Engineer: How does a binder cover a patch of aromatic and aliphatic side chains while also satisfying the charges and backbone groups around it? That is the problem at this mostly helical site on the DUF393 domain-containing protein from Bergeyella zoohelcum.

The target sequence is: MSKNIFILYDEKCRFCTRFAHWATEKNSSLAIVPIRSKEAKQLLKKRGVHFIDLQTVYFIKEEKVNTRSLAIFNIAYHLPFPYRLLSVFKFLPRSFTDYCYKIFAKYRTKF

The starting minibinder, of 64 residues, is: DDDFFDFFSEFTYFSFAKFVKKLAKKNGPEETVKIIAAIIKKNADEDDKEMVEFYIEFVKKLLN

Co-folded model of the target and the binder:
Amino acid sequence: MSKNIFILYDEKCRFCTRFAHWATEKNSSLAIVPIRSKEAKQLLKKRGVHFIDLQTVYFIKEEKVNTRSLAIFNIAYHLPFPYRLLSVFKFLPRSFTDYCYKIFAKYRTKF
Amino acid sequence: DDDFFDFFSEFTYFSFAKFVKKLAKKNGPEETVKIIAAIIKKNADEDDKEMVEFYIEFVKKLLN
Repeated sequence: MSKNIFILYDEKCRFCTRFAHWATEKNSSLAIVPIRSKEAKQLLKKRGVHFIDLQTVYFIKEEKVNTRSLAIFNIAYHLPFPYRLLSVFKFLPRSFTDYCYKIFAKYRTKF
Repeated sequence: DDDFFDFFSEFTYFSFAKFVKKLAKKNGPEETVKIIAAIIKKNADEDDKEMVEFYIEFVKKLLN
């Protein structure tokens, strides 16, 4: 009720967990929700998402659901300055940014 | 314990500002605003009107 922006994150991924906590630390009105929770399933089901990718981050605002790099950039836009400027990468083609997201995700677990 | 995200955010700010200023040295401030606005509008969603306006104004302020 008091929160209408949700971040669904992979709680088994340390990087993803750090990002979610960092985001809500910068803006406490953002709700972070572990992706494997009942709440995450209900939030996604309510918006017509019935298949849940456990290995991605979700950004939910009203009825919109974004994943992967687009989610990251939309989350960043809701942070105070200068963190908001991370959203500038949203204006790159999504296929490119999702490709970079996959590469980054692959190497973050290596060390 | 989130120094990485803080650092990357500040690096992004610095890099974007430097890029905008370099472009303005080549093309002048008014043309630079037009170039950047066109890129932003081409890649923005319909729901991004507020974000588009924010970045266009931010670029204008960087060059003013």

Analyst: The structures here are predicted, and every binding outcome is computed from them rather than measured. Each mutant is made from, and compared with, the best so far, called the working design.

Engineer: What do Phe8→Ala and Tyr13→Met do in the binder's first helix?

Analyst: Predicted affinity is essentially unchanged, so the starting design stays. Phe8 rests on target Leu86 and Phe89, whereas alanine only grazes Leu86. Met13 keeps tyrosine's contacts with target Phe81 and Leu85 and adds Pro82. Either the Phe8 ring is dispensable or methionine offsets its loss.

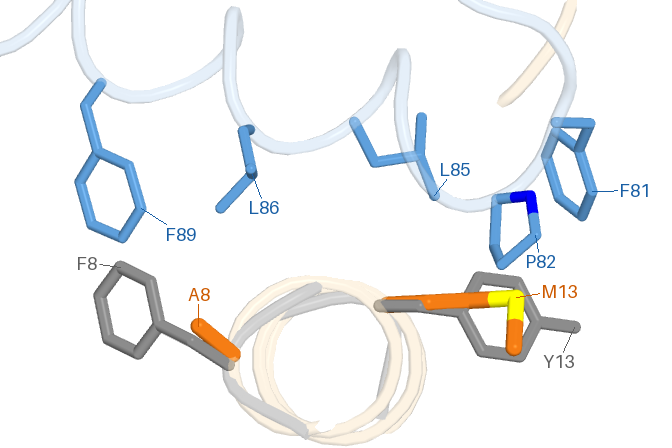
Tyr13→Met and Phe8→Ala, with old side chains gray, new ones orange, and target Phe81, Pro82, Leu85, Leu86 and Phe89 blue. Only one of the repeated predictions is pictured each time, with dashes for its possible hydrogen bonds; some don't hold up in repeat predictions, and the text doesn't count them.

Engineer: What about Asp1→Ser, Glu10→Tyr and Ile40→Leu?

Analyst: Predicted affinity increases, and this becomes the working design. At the binder's N-terminus, Asp1 brushes target Arg18, while serine has no stable partner. Tyr10 lies against target Pro82, which glutamate hardly reaches, and Leu40 in the second helix keeps isoleucine's contact with target Phe91. Aromatic rings pair well with proline, but the gain cannot be assigned to one mutation.

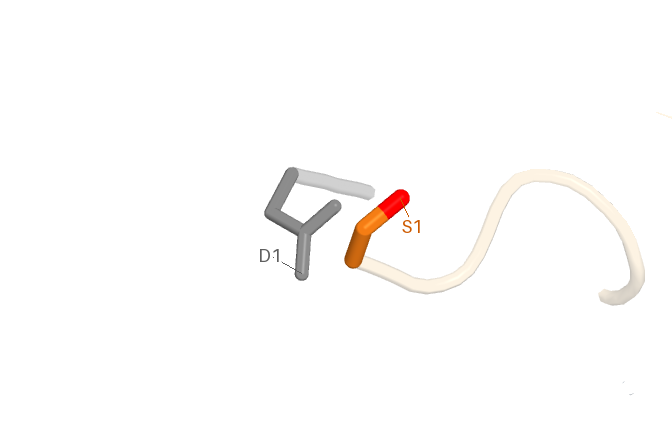
Asp1→Ser, with no target residue near enough to be drawn.

Engineer: And Asp6→Glu with Glu50→Asp?

Analyst: The pair increases predicted affinity, and both are carried forward. Glu6 retains aspartate's hydrogen bond to target Trp22 and salt bridge with Lys26, and adds packing and a hydrogen bond with target Tyr83. In the third helix, either acid at binder position 50 just skims target Tyr77. The longer reach of Glu6 is a plausible cause, though it is not isolated.

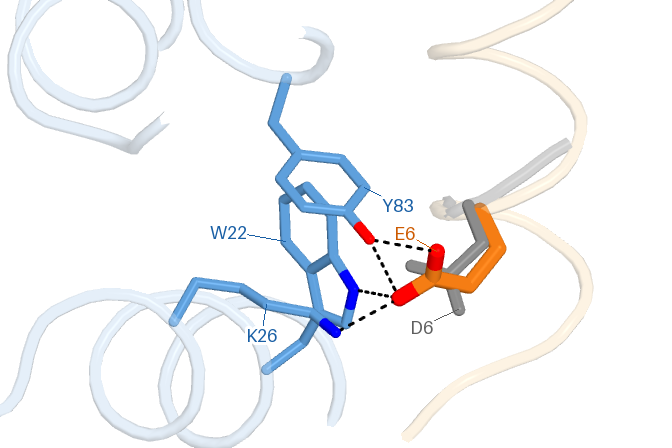
Asp6→Glu beside target Trp22, Lys26 and Tyr83.

Engineer: How do Phe8→Tyr, Asn43→Gln and Asp48→Ala fare?

Analyst: Predicted affinity decreases, so they are dropped. Tyr8 loses most of phenylalanine's contact with target Leu86 and Phe89, while Gln43, like asparagine, meets target Phe91. Ala48, in a binder loop, gives up the salt bridge to target Lys90. That may be costly, even though binder Asp47 now pairs with the lysine.

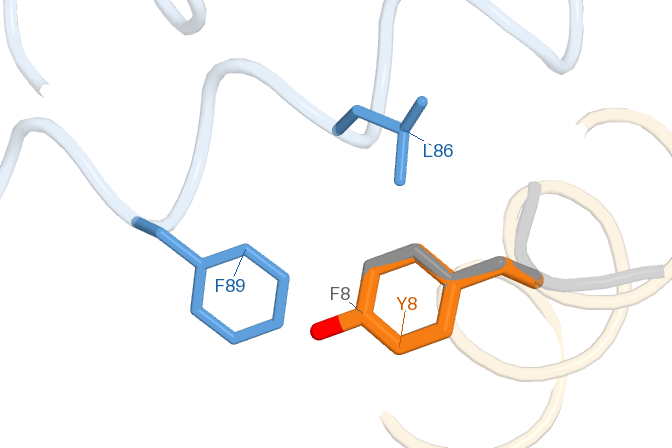
Phe8→Tyr beside target Leu86 and Phe89.

Engineer: What if Phe8→Ala comes with Glu53→Gln?

Analyst: Predicted affinity holds steady, and neither is kept. Alanine again sheds most of the packing against target Leu86 and Phe89, and binder position 53 has no lasting target contact either way. The Phe8 ring seems to add little despite sitting at the interface.

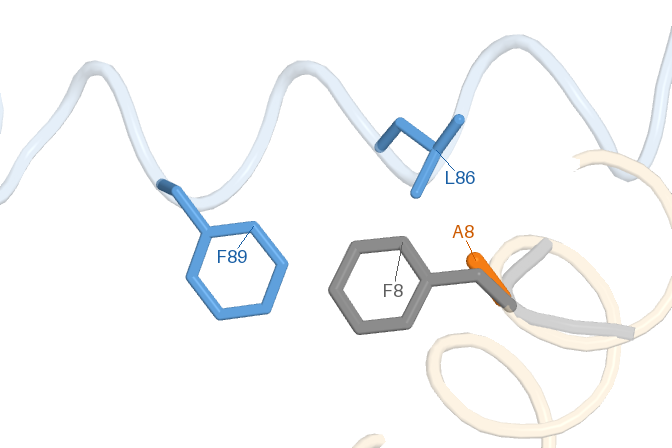
Phe8→Ala with target Leu86 and Phe89.

Engineer: What follows from Glu6→Arg, Ser9→Asp and Tyr13→His?

Analyst: A large decrease in predicted affinity rules this mutant out. Arg6 loses the hydrogen bonds to target Trp22 and Tyr83 and the salt bridge with Lys26, whose charge it now shares. Asp9 trades serine's contact with target Leu86 for Pro82, and His13 keeps target Leu85 but loses Phe81 and Pro82. Both the charge reversal and the added polarity over nonpolar surface could contribute.

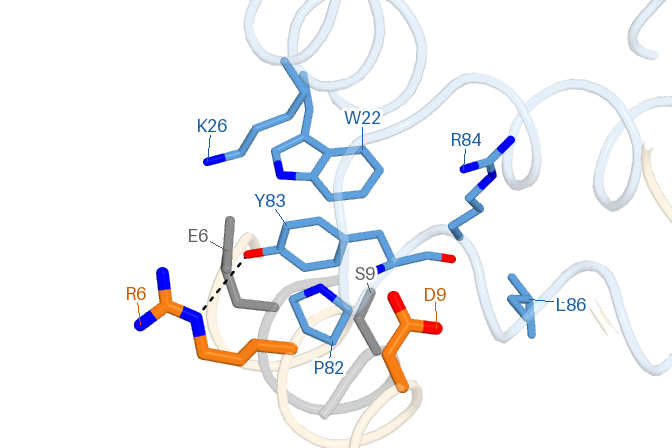
Ser9→Asp and Glu6→Arg among target Trp22, Lys26, Pro82, Tyr83 and Leu86.

Engineer: How about Ser1→Thr and Tyr55→Thr?

Analyst: Predicted affinity decreases sharply, and the working design stands. Tyr55, in the binder's third helix, hydrogen-bonds to target Ser87 and the backbone of Arg84, Leu85 and Val88, while nestling against Leu85, Val88 and Phe91. Threonine scarcely reaches Val88 and is probably too short for this role. Thr1 also loses serine's backbone hydrogen bond to target Glu25.

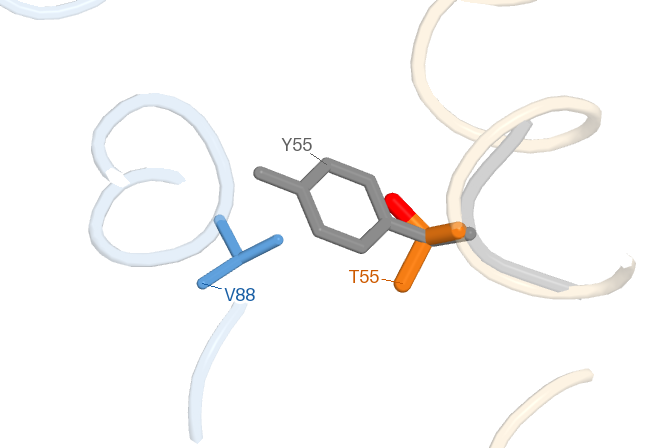
Tyr55→Thr near target Val88, with the old binder laid onto the new pose.

Engineer: And Tyr55→His with Lys61→Ser?

Analyst: There is no appreciable change in predicted affinity, so the pair is not adopted. His55 keeps the packing against target Leu85 and Val88 and the hydrogen bonds to Ser87 and the Val88 backbone. Binder position 61 makes no consistent contact before or after. A smaller polar ring apparently preserves enough of what tyrosine does.

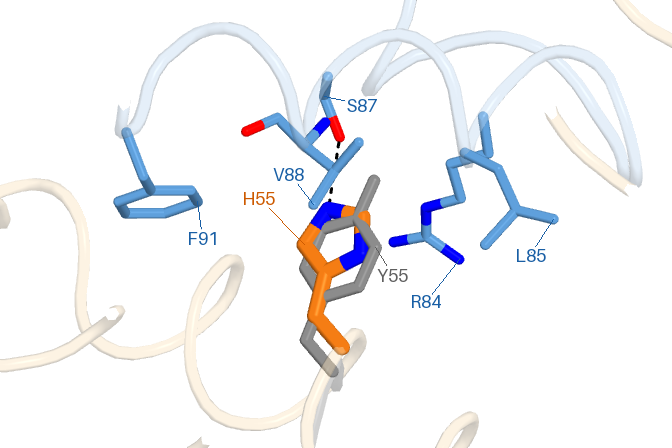
Tyr55→His among target Arg84, Leu85, Ser87, Val88 and Phe91.

Engineer: What happens with Tyr10→Phe, Leu40→Gln and Met51→Gln?

Analyst: They decrease predicted affinity and are set aside. Phe10 still covers target Pro82, and Gln40 still meets target Phe91. Gln51 keeps methionine's contacts with target Tyr77 and Lys90 and gains a hydrogen bond to the lysine, but loses Phe91. Polar amides are probably poorer neighbours for that ring than leucine and methionine.

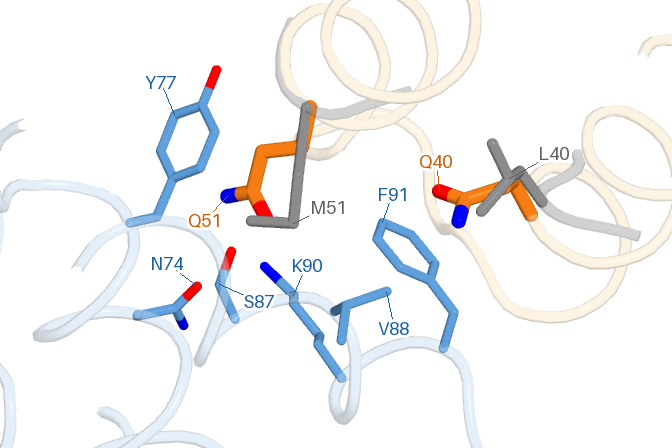
Met51→Gln and Leu40→Gln with target residues including Tyr77, Lys90 and Phe91.

Engineer: What do Ala44→Tyr and Phe54→Asn give?

Analyst: Predicted affinity decreases greatly, so neither stays. Tyr44, in a binder loop, makes fuller contact with target Phe91 than alanine does. In the third helix, however, Phe54 spans target Tyr77, Arg84 and Leu85, and asparagine offers only a hydrogen bond to Tyr77. Losing that broad nonpolar cover is the likelier cause.

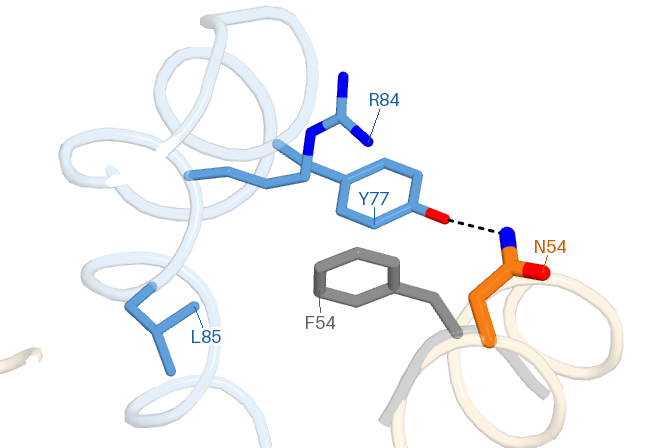
Phe54→Asn beside target Tyr77, Arg84 and Leu85.

Engineer: How does Asn43→Phe with Tyr55→Gln compare?

Analyst: Here predicted affinity decreases, and the mutant is passed over. Binder position 43 contacts target Phe91 either way. Gln55 holds the hydrogen bond to target Ser87 and the contact with Val88, but lacks tyrosine's bonds to the backbone and its packing against Leu85 and Phe91. A flexible amide looks like only a partial substitute.

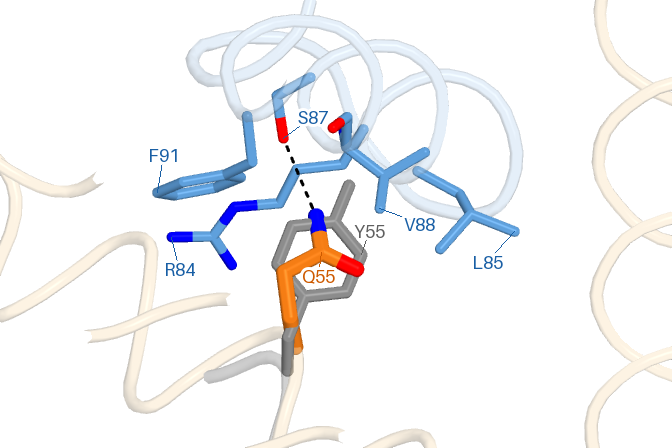
Tyr55→Gln with target Arg84, Leu85, Ser87, Val88 and Phe91.

Engineer: And Phe5→Leu with Tyr55→Leu?

Analyst: The decrease in predicted affinity is large, and both are discarded. In the first helix, Phe5 touches target Phe15, Arg18, Phe19 and Trp22, whereas leucine reaches only Phe19 and Trp22. Leu55 sits against target Val88 and Phe91, but its side chain cannot hydrogen-bond. Lost aromatic packing and lost polar bonds may both matter.

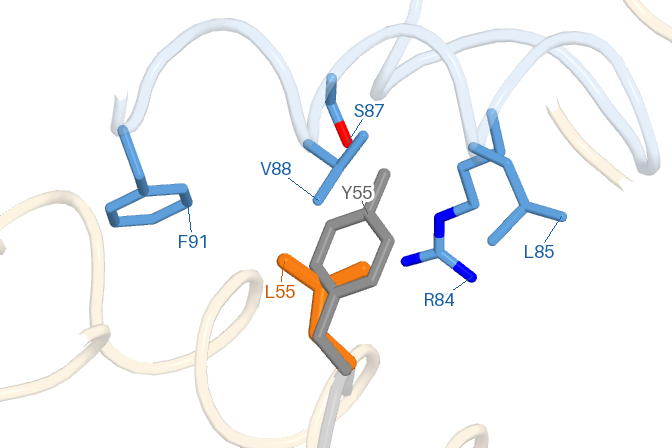
Tyr55→Leu near target Arg84, Leu85, Ser87, Val88 and Phe91.

Engineer: What about combining Phe8→Ala, Ser9→Gly and Tyr55→His?

Analyst: Predicted affinity stays about level, leaving the working design in place. Ala8 has no persistent contact, and Gly9 only brushes target Pro82 and Tyr83, where serine packs against Tyr83 and Leu86. His55 again bonds to target Ser87 and the Val88 backbone. Binder positions 8 and 9 appear to tolerate trimming.

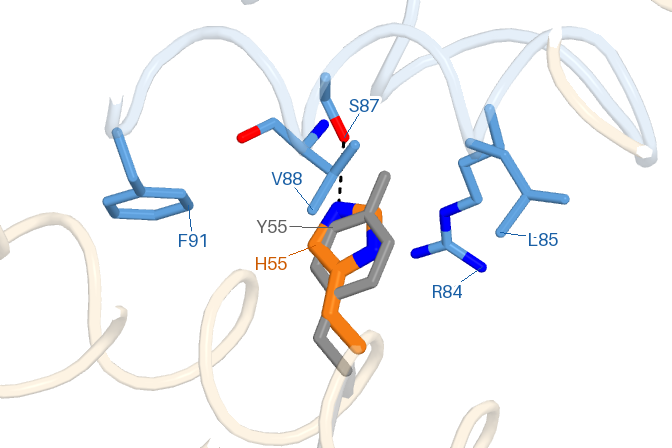
Tyr55→His beside target Arg84, Leu85, Ser87, Val88 and Phe91.

Engineer: Where do Phe8→Tyr, Thr12→Asp and Phe58→Leu lead?

Analyst: To a steep decrease in predicted affinity, so none is retained. Asp12 keeps threonine's contacts with target Leu86 and Phe89 and adds a hydrogen bond to the Leu86 backbone, but stripping water from a carboxylate there may cost more than the bond returns. Tyr8 only grazes target Leu86, and Leu58 in the third helix keeps target Leu85 but loses Phe81, so the penalty may be shared.

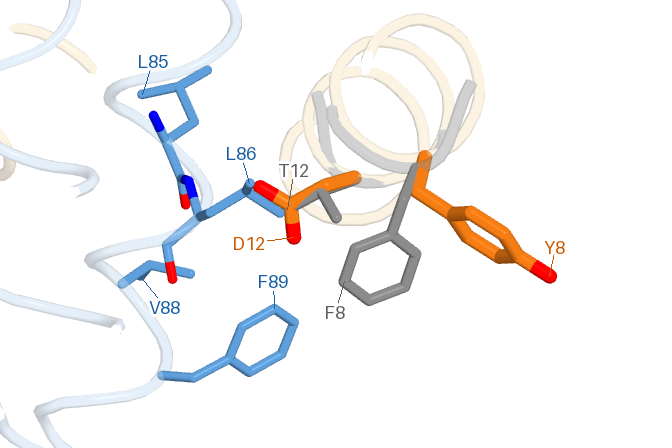
Thr12→Asp and Phe8→Tyr with target Leu85, Leu86, Val88 and Phe89.

Engineer: What is the effect of Tyr13→Pro and Asp45→Val?

Analyst: Predicted affinity decreases substantially, and they are left behind. Pro13 keeps target Pro82 and Leu85 but loses Phe81, while binder Tyr10 and Phe58 lose target Pro82 and Phe81, respectively. Proline lacks a backbone amide hydrogen and may distort the first helix. In the loop, Val45 lightly touches target Lys90, where aspartate has no regular partner.

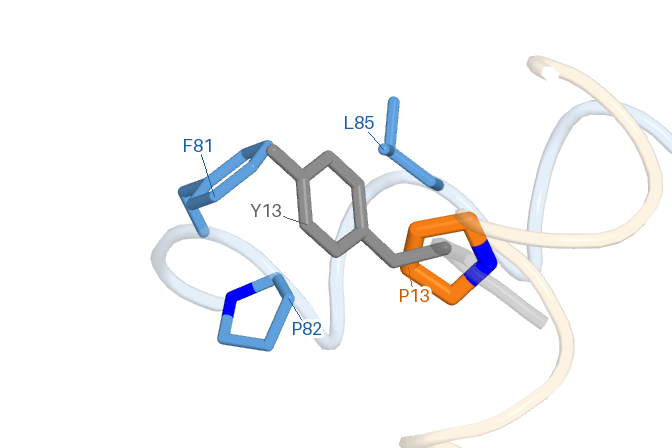
Tyr13→Pro beside target Phe81, Pro82 and Leu85.

Engineer: And Ser1→Asp with Asp50→Glu?

Analyst: Predicted affinity decreases strongly, so Ser1 and Asp50 remain. Asp1 exchanges the backbone hydrogen bond to target Glu25 for a salt bridge with target Arg18, and binder Asp2 now lies near the like-charged Glu25. Binder position 50 still hardly meets target Tyr77. Repulsion may play a part, but the contacts do not explain so large a loss.

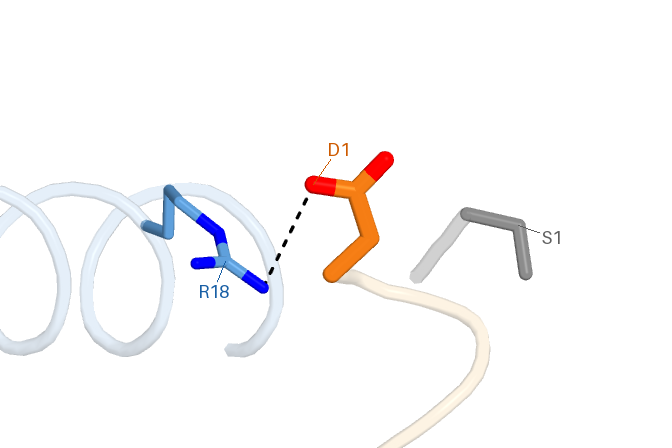
Ser1→Asp near target Arg18, with the old binder laid onto the new pose.

Engineer: How do Phe16→Leu and Tyr55→His fare?

Analyst: Together they increase predicted affinity, and both enter the working design. Leu16, in the first helix, contacts target Val88 as phenylalanine does. His55 keeps the packing against target Leu85 and Val88 and the bonds to Ser87 and the Val88 backbone. Since the other His55 mutants are neutral, leucine or the pairing may be responsible, though the contacts show no clear reason.

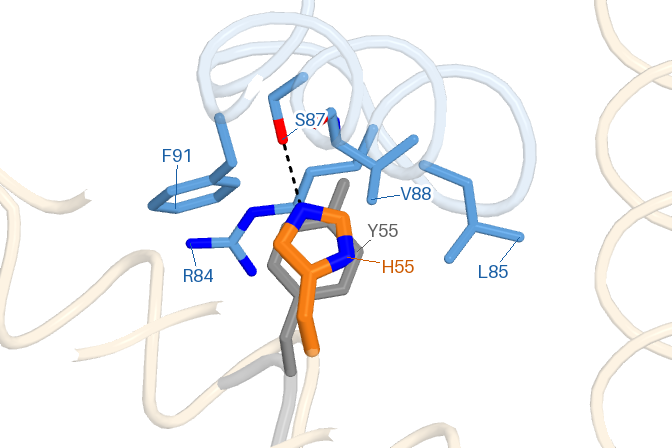
Tyr55→His with target Arg84, Leu85, Ser87, Val88 and Phe91.

Engineer: Which design is best overall?

Analyst: That one, carrying Asp1→Ser, Asp6→Glu, Glu10→Tyr, Phe16→Leu, Ile40→Leu, Glu50→Asp and Tyr55→His. Its predicted affinity is far above the starting design's, and its interface is modelled with confidence.

Its sequence is: SDDFFEFFSYFTYFSLAKFVKKLAKKNGPEETVKIIAAILKKNADEDDKDMVEFHIEFVKKLLN

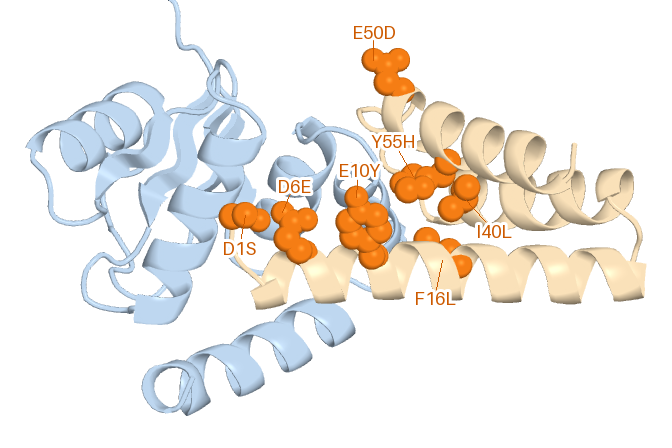
The whole final complex, with the target pale blue, the binder pale orange and side chains that differ from the start as orange spheres.

Engineer: So what does this target want from a binder?

Analyst: The predictions favor broad nonpolar cover with acids placed against the target's basic residues. Binder Phe5 lies against target Phe15, Phe19 and Trp22. Binder Tyr10, Tyr13, Phe54 and Phe58 together cover target Tyr77, Phe81, Pro82 and Leu85, while Leu16 meets target Val88, and Leu40 and Met51 meet target Phe91. Binder Asp2, Glu6, Asp47 and Asp48 pair with target Arg18, Lys26, Lys64 and Lys90, respectively. At binder position 55, the preference is for a hydrogen-bonding ring, histidine or tyrosine, that reaches target Ser87 and the Val88 backbone. Binder positions 8 and 9 can be small.

Because the mutations come in groups, the warnings are inferences. In the binder, the predictions disfavor arginine at 6, aspartate at 9 or 12, proline at 13, amides at 40, 51 or 54, threonine, leucine or glutamine at 55, and restoring Asp1 together with Glu50.